# Reading a nanobody interface on Nob1, side chain by side chain

The surface this nanobody covered on the rRNA maturation endonuclease Nob1 from Acidovorax was a mixture of strands and loops. Arginines and glutamates lay close together on the strands, and a proline-rich stretch ran toward the end of the chain. The effects described here were judged from computed structures, and neither the structures nor the outcomes were measured.

The target sequence, possibly a single domain of the protein: MDSVSPSPRNCCGICGATSYRKVIARDESGAMRPTNRLRCIGCEREFLEVQSWRQGTPWVPAPPEAGP

The starting nanobody: QVQLQESGGGLVQAGGSLRLSCAASGSSISSLSVGWYRQAPGKQRELVAHSATNGITHYADSVKGRFTISRDNAKNTVYLQMNSLKPEDTAVYYCNANDPYSYYYDSYYWGQGTQVTVSS

Co-folded model of the target and the binder:
């Protein structure tokens, strides 16, 4: 049933949760600022955009030695 | 400051098993979202297994059914049980932790890594 079925399409591709939160973090000055990440309320994986959350392709945190 | 120390890596024959440990200090693992990642030479670091604070787990397709992530809160340690190992599992394995409700800008913590080598 197409008209109702896609609630699962608008959900986390990993765990099926239906919501996420914008990740807020303190910058170096201590001010709280939104980041470019979304965190699933279910699996707690983070994503750079809503489509990645739906597809289940999460952001991978950068390792410390991954700098230039 | 959270510190993570991996252990349990080594050389193992294909089909064998290893259990990796990630011992945490500076915070209780009960408040941390914890994941295992791996990186082979010349490849990008990739997720292997992840355990959310609420008990939800996730595995990379390449390891589903073979690897299990678990926690021991009394020892403040997260484990990765690796069974049916294949040469393609050869990599340095890293533990990563994050407090998902922390507002610190650098709230992701990495261990130093442990080498796993699977011979055929």
């Amino acid at each position: 049933m197409d008209s109702v079925s896609p609630s699962p399409r608008n959900c986390c591709g990993i765990c099926g949760a239906t919501s996420y939160r914008k990740v807020i973090a303190r910058d170096e000055s201590g001010a709280m600022r939104p980041t470019n990440r979304l965190r699933c309320i279910g699996c707690e994986r983070e994503f750079l955009e809503v489509q990645s959350w739906r597809q289940g392709t999460p952001w991978v945190p950068a390792p410390p030695e991954a700098g230039p | 400051q959270v510190q993570l120390q991996e252990s349990g890596g080594g050389l193992v024959q294909a089909g064998g098993s290893l259990r990796l440990s990630c011992a945490a200090s500076g915070s209780s693992i009960s408040s941390l979202s914890v994941g295992w990642y791996r990186q082979a030479p010349g490849k990008q670091r990739e997720l292997v297994a992840h355990s959310a604070t609420n008990g939800i787990t996730h595995y990379a397709d390449s390891v589903k059914g073979r690897f299990t992530i678990s926690r021991d809160n009394a020892k403040n340690t997260v484990y990765l049980q690796m069974n049916s190992l294949k040469p393609e599992d050869t990599a340095v394995y890293y533990c990563n932790a994050n407090d998902p409700y922390s507002y610190y800008y650098d709230s992701y913590y990495w261990g130093q890594g442990t080498q796993v080598t699977v011979s055929s």

Residues are numbered sequentially along each chain, without an antibody numbering scheme. Each step made one mutation in the template, meaning the best design up to that point, and was compared with it.

## CDR1 and CDR2 beside the target's Glu44

The first step, histidine in place of the binder's Ser33, was predicted to be very harmful. This CDR1 serine had only grazed the target's Glu44, and with histidine the model could no longer place the nanobody with confidence. There may have been too little room for a ring.

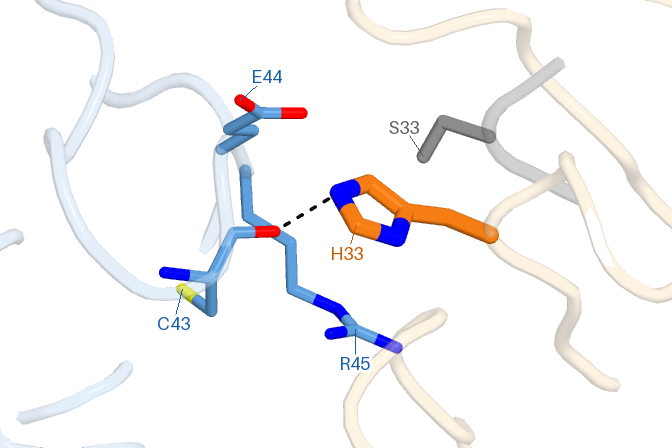
Histidine (orange) in place of Ser33 (gray), with the target's Cys43, Glu44 and Arg45 in blue. Here and below, any dashes link polar atoms that lie close in one sampled model; only those that persist from model to model count as bonds in the text.

Glycine in place of Ser33 was predicted to be harmless, though no improvement. It made no lasting contact with the target, while the binder's Tyr37 gained a hydrogen bond to the target's Arg45. The serine side chain apparently contributed little, and the template stayed as it was.

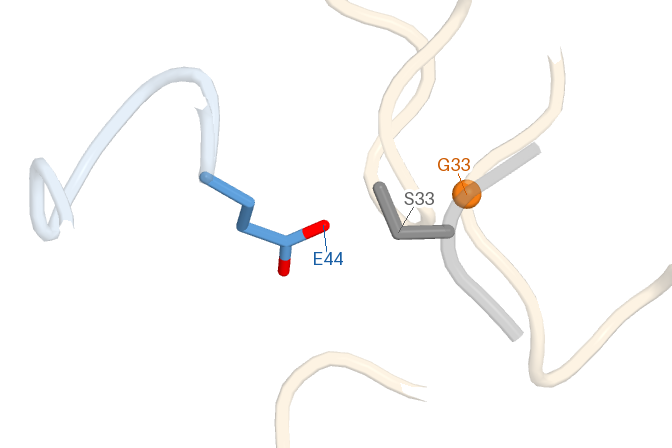
Glycine in place of Ser33, with the target's Glu44.

In CDR2, aspartate in place of Ala52 was predicted to do severe harm. The alanine had rested against the target's Cys43 and Glu44, whereas the variant had no reliable binding orientation. A larger, negatively charged group probably suited neither the tight space nor the neighboring glutamate.

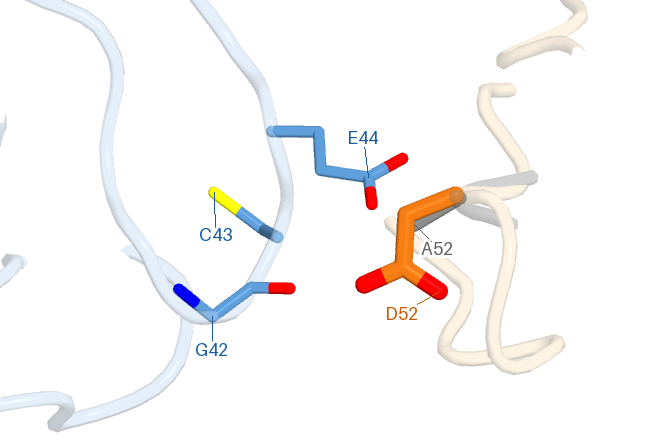
Aspartate in place of Ala52, overlaid on the template's pose, with the target's Gly42, Cys43 and Glu44.

Back in CDR1, tyrosine in place of Ser33 also came out as strongly harmful in the prediction. The serine's faint touch on the target's Glu44 again gave way to an uncertain complex. With both rings rejected and glycine tolerated, size seemed to be the constraint here.

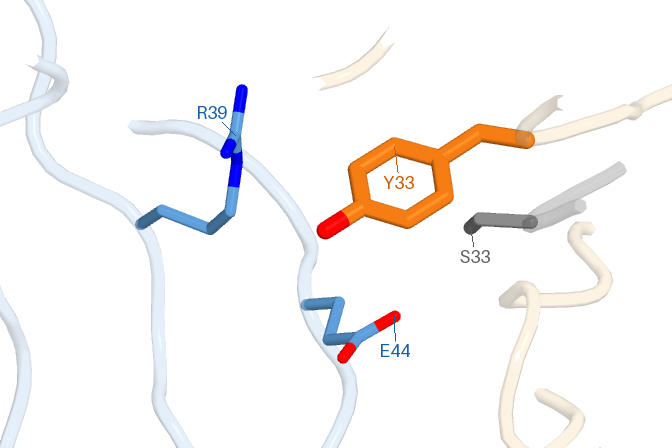
Tyrosine in place of Ser33, with the target's Arg39 and Glu44.

## CDR3 along the strands and the proline-rich stretch

Leucine in place of Asn96, at the base of CDR3, was predicted to be neutral. The leucine settled against the target's Pro61, which the asparagine had only brushed, but the binder's Tyr37 and Trp110 lost their hold on that proline. These and other gains and losses may have canceled out, and the mutation was not kept.

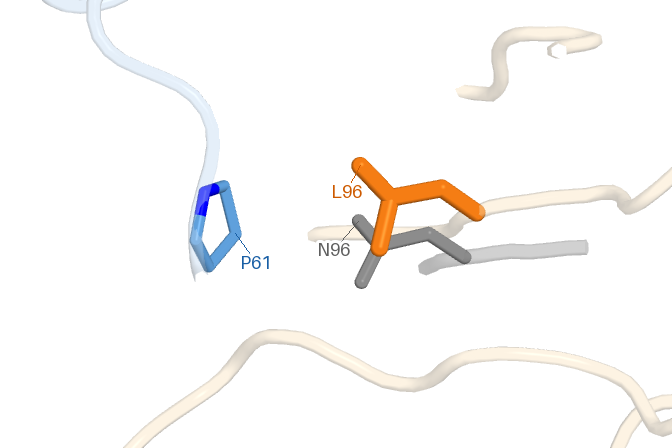
Leucine in place of Asn96, with the target's Pro61.

The next step put leucine in place of Pro100 and was predicted to be very helpful. Like the proline, leucine lay against the target's Arg39 and Glu44, although a backbone hydrogen bond to Arg39 disappeared. Elsewhere, the binder's Asn98 gained a hydrogen bond to the target's Glu46, and its Tyr105 reached the target's Ala25.

Arginine and glutamate have nonpolar stems that a leucine can cover, and removing proline also frees the backbone. Either effect could have helped the loop settle. This design became the template.

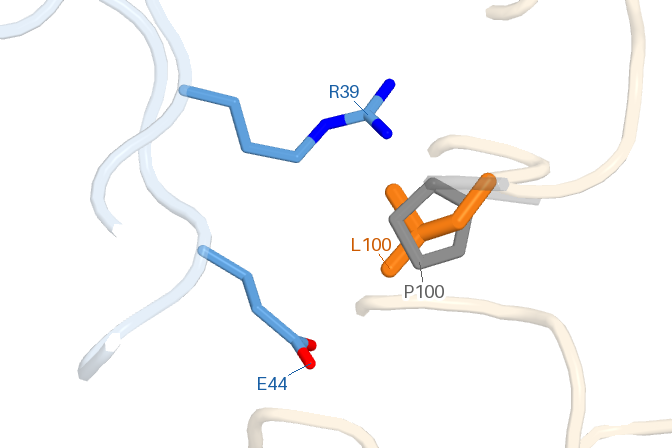
Leucine in place of Pro100, with the target's Arg39 and Glu44.

Glycine in place of Tyr104 was predicted to be harmful. Neither residue did more than skim the target near Ala25. The neighboring Tyr105 of the binder, however, lost its packing on the target's Ala25 and Thr35 and its backbone hydrogen bond to Arg37. Glycine may have left the loop too flexible to hold that neighbor in position.

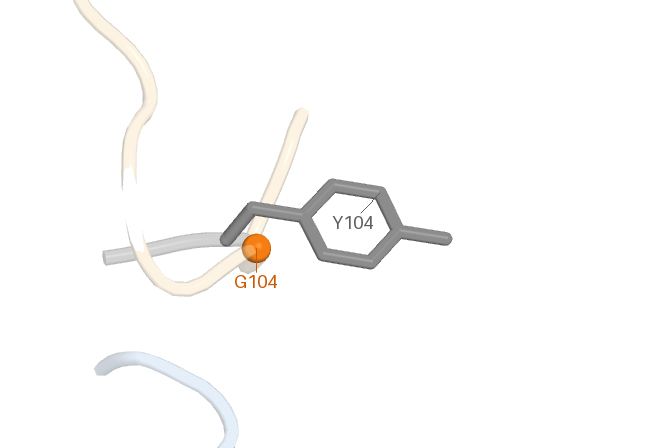
Glycine in place of Tyr104, with no target residue near enough to be drawn.

Serine in place of Tyr104 proved helpful in the model and was carried forward. It made only glancing contact with the target's Ala25 and Arg37, and the rest of the interface held, so the contacts did not explain the gain. Perhaps the position had no use for a large ring but still benefited from a backbone more restrained than glycine's.

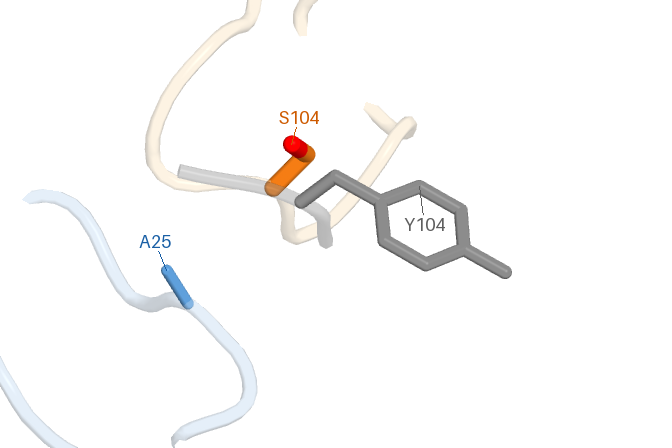
Serine in place of Tyr104, with the target's Ala25.

## The edges of CDR2 and CDR3

Threonine in place of Asn54, in CDR2, was predicted to be harmless but brought no benefit. Both residues formed a hydrogen bond to the backbone of the target's Gly42, suggesting that either small polar side chain could do the job. Some contacts shifted elsewhere, and the template kept its asparagine.

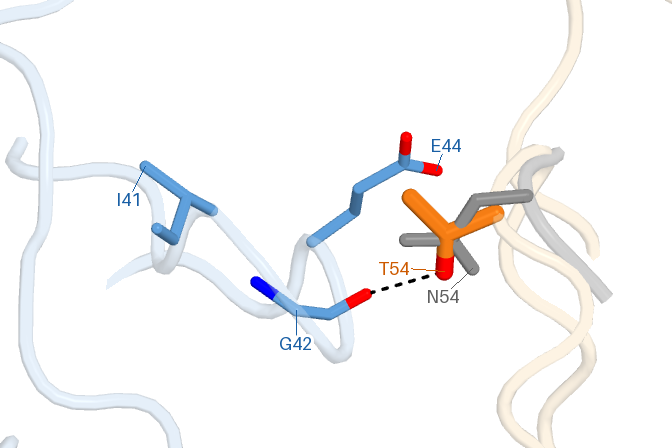
Threonine in place of Asn54, with the target's Ile41, Gly42 and Glu44.

Leucine in place of Asn96 was then tried on the template carrying Leu100 and Ser104, and this time it was predicted to be helpful. Where asparagine had just reached the target's Val60, leucine packed against Pro61. The binder's framework residue Trp110 also gained contact with the target's Pro64 and a hydrogen bond to the backbone of Ala62.

A nonpolar side chain is a natural partner for a proline ring. The earlier neutral result suggested that its value depended on the rest of CDR3. Leu96 joined the template.

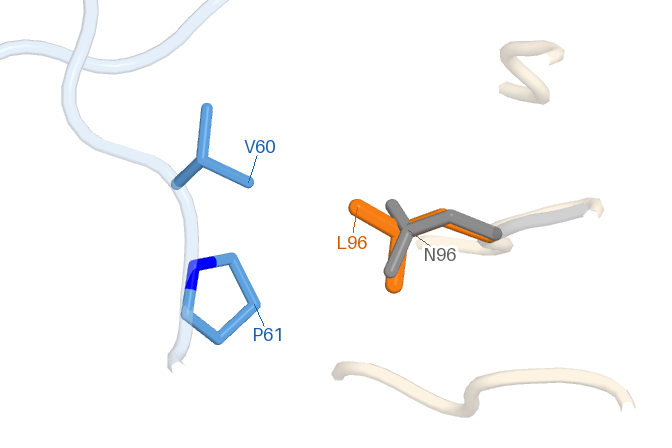
Leucine in place of Asn96, with the target's Val60 and Pro61.

Proline in place of Thr53 was harmful, according to the prediction. This CDR2 threonine had packed against the target's Glu44 and hydrogen-bonded to it through both backbone and side chain, whereas proline hardly reached it. Proline has neither a backbone NH nor a hydroxyl to offer a carboxylate, which likely explained the loss.

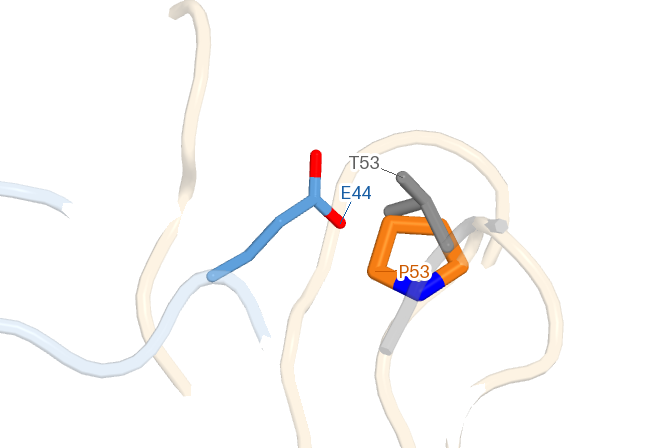
Proline in place of Thr53, with the target's Glu44.

## The middle of CDR3

Glutamate in place of Leu100 was predicted to be highly harmful. The leucine had covered the target's Arg39 and Glu44, and the variant yielded no dependable arrangement of the two proteins. A salt bridge to Arg39 might have seemed possible, but the mutation replaced a nonpolar surface with a charge that Glu44 would probably repel.

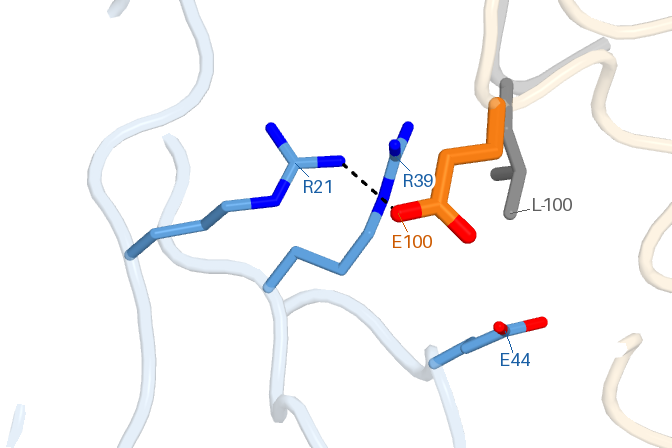
Glutamate in place of Leu100, with the target's Arg21, Arg39 and Glu44.

With valine in place of Tyr103, the predicted effect was neutral, and the template was unchanged. Valine preserved both the main-chain hydrogen bond with the target's Arg26 and the packing against Met32. The aromatic ring was apparently dispensable.

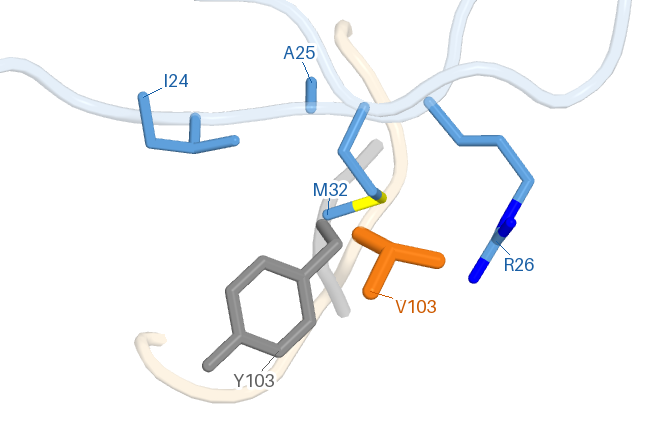
Valine in place of Tyr103, with the target's Ile24, Ala25, Arg26 and Met32.

Tryptophan in place of Tyr103 was likewise predicted to be harmless, without improving on the template. It kept the same contacts and also reached the target's Ile24. Since such different sizes fared alike, the position probably relied mostly on its backbone pairing with the target's Arg26.

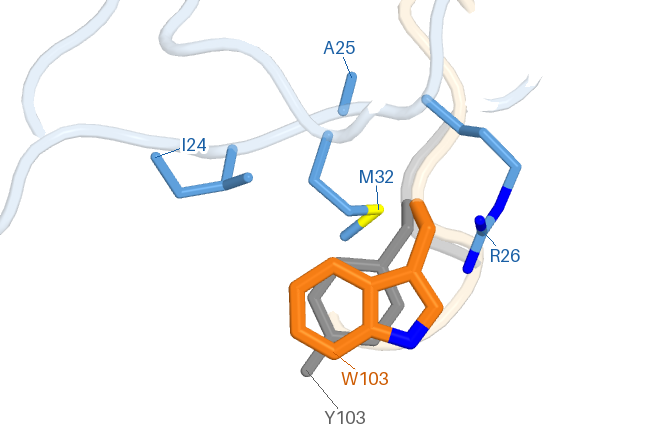
Tryptophan in place of Tyr103, with the target's Ile24, Ala25, Arg26 and Met32.

## Around the target's glutamates and Pro61

Tyrosine in place of Ala52 was predicted to be very harmful. The ring still touched the target's Cys43 but traded contact with Glu44 for Arg45, and the binder's Ile56 came away from the target's Gly42 and Cys43. The extra bulk seemed to pry CDR2 off this loop. Together with the aspartate result, that pointed to a site with room for little more than a methyl group.

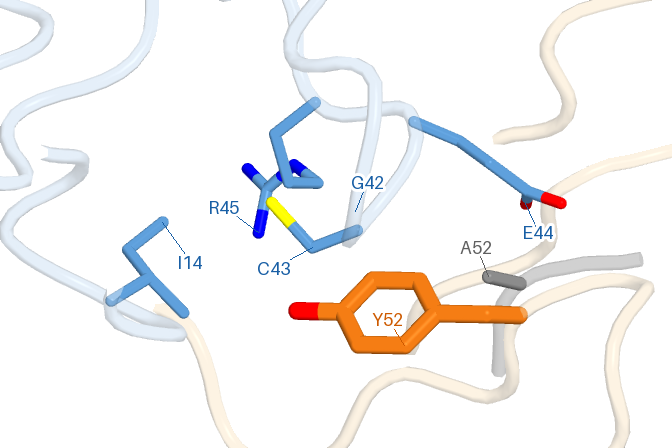
Tyrosine in place of Ala52, with the target's Ile14, Gly42, Cys43, Glu44 and Arg45.

Great harm was also predicted for lysine in place of Asn98, in CDR3. The asparagine had formed a hydrogen bond to the target's Glu46. Lysine lost that bond and brought its positive charge close to the target's Arg37 and Arg39. Repulsion from the arginines presumably outweighed any pull from the glutamate.

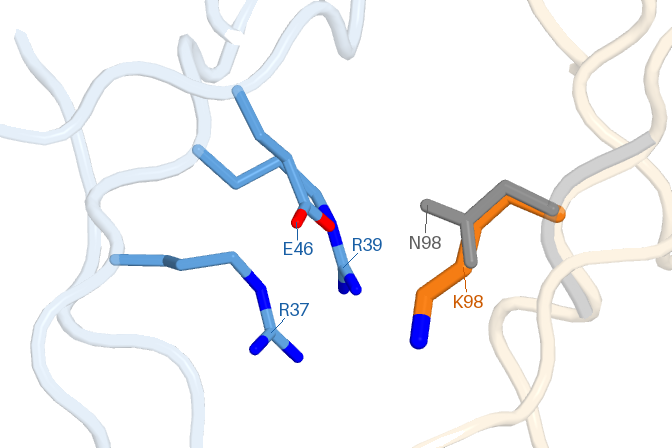
Lysine in place of Asn98, with the target's Arg37, Arg39 and Glu46.

Aspartate in place of Thr53 was predicted to be severely harmful. The backbone hydrogen bond to the target's Glu44 survived, but the side-chain bond was replaced by a close approach of like charges, and the binder's Leu100 lost contact with Glu44 too. Aspartate fared worse than proline had, suggesting that repulsion added to the cost of losing the hydroxyl.

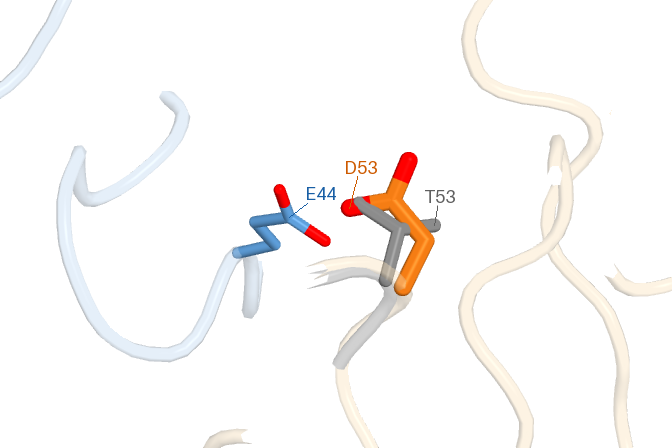
Aspartate in place of Thr53, with the target's Glu44.

Isoleucine in place of Leu96 came out as very harmful in the model. Unlike leucine, it kept no stable contact with the target's Pro61, and the binder's Trp110 lost its hydrogen bond to the backbone of the target's Ala62. The two side chains are isomers, but isoleucine branches nearer the backbone and may have been the wrong shape to reach the proline.

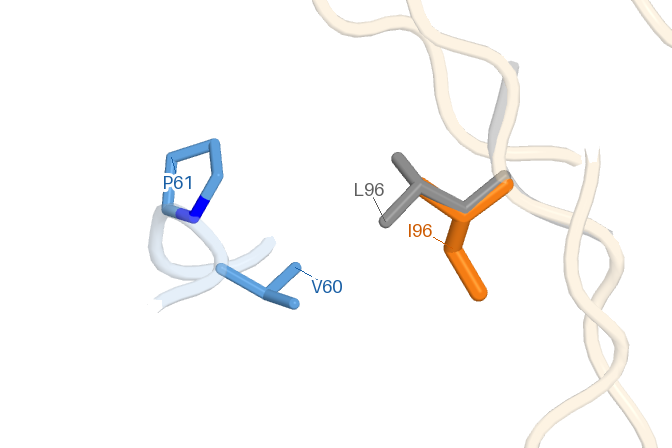
Isoleucine in place of Leu96, with the target's Val60 and Pro61.

## What this surface of Nob1 asked for

The best design carried leucine in place of Asn96, leucine in place of Pro100 and serine in place of Tyr104, all in CDR3. It was predicted to be far better than the starting nanobody, with a confidently modeled interface.

Its sequence: QVQLQESGGGLVQAGGSLRLSCAASGSSISSLSVGWYRQAPGKQRELVAHSATNGITHYADSVKGRFTISRDNAKNTVYLQMNSLKPEDTAVYYCLANDLYSYSYDSYYWGQGTQVTVSS

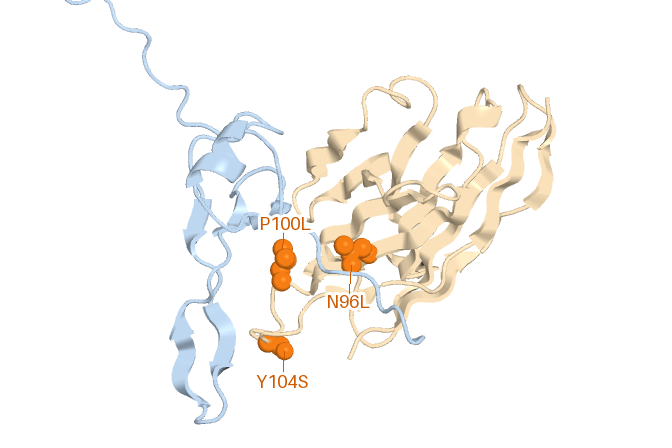
The final complex, with the target in pale blue, the binder in pale orange and the side chains that differ from the start as orange spheres.

Around the target's Glu44, the predictions favored a close fit without added charge: a small residue at binder position 52, a hydrogen-bonding threonine at 53 and leucine at 100, lying across the target's Arg39 and Glu44. They also favored a neutral asparagine at 98 for the target's Glu46, while either asparagine or threonine served at 54 for the backbone of Gly42.

On the proline-rich stretch, they favored leucine at binder position 96 against the target's Pro61, once Leu100 and Ser104 were present. The binder's Tyr37, Tyr108 and Trp110 also covered that stretch, though they were never varied. Position 103 accepted nonpolar side chains of quite different sizes while its backbone paired with the target's Arg26, and position 104 did best with serine.

The predictions argued against rings at binder positions 33 and 52, proline at 53, isoleucine at 96 and glycine at 104. They also argued against negative charge at 52, 53 and 100 and positive charge at 98. With the target's acidic and basic residues so close together, every charge introduced lay near one of its own kind, and neutral side chains were favored instead.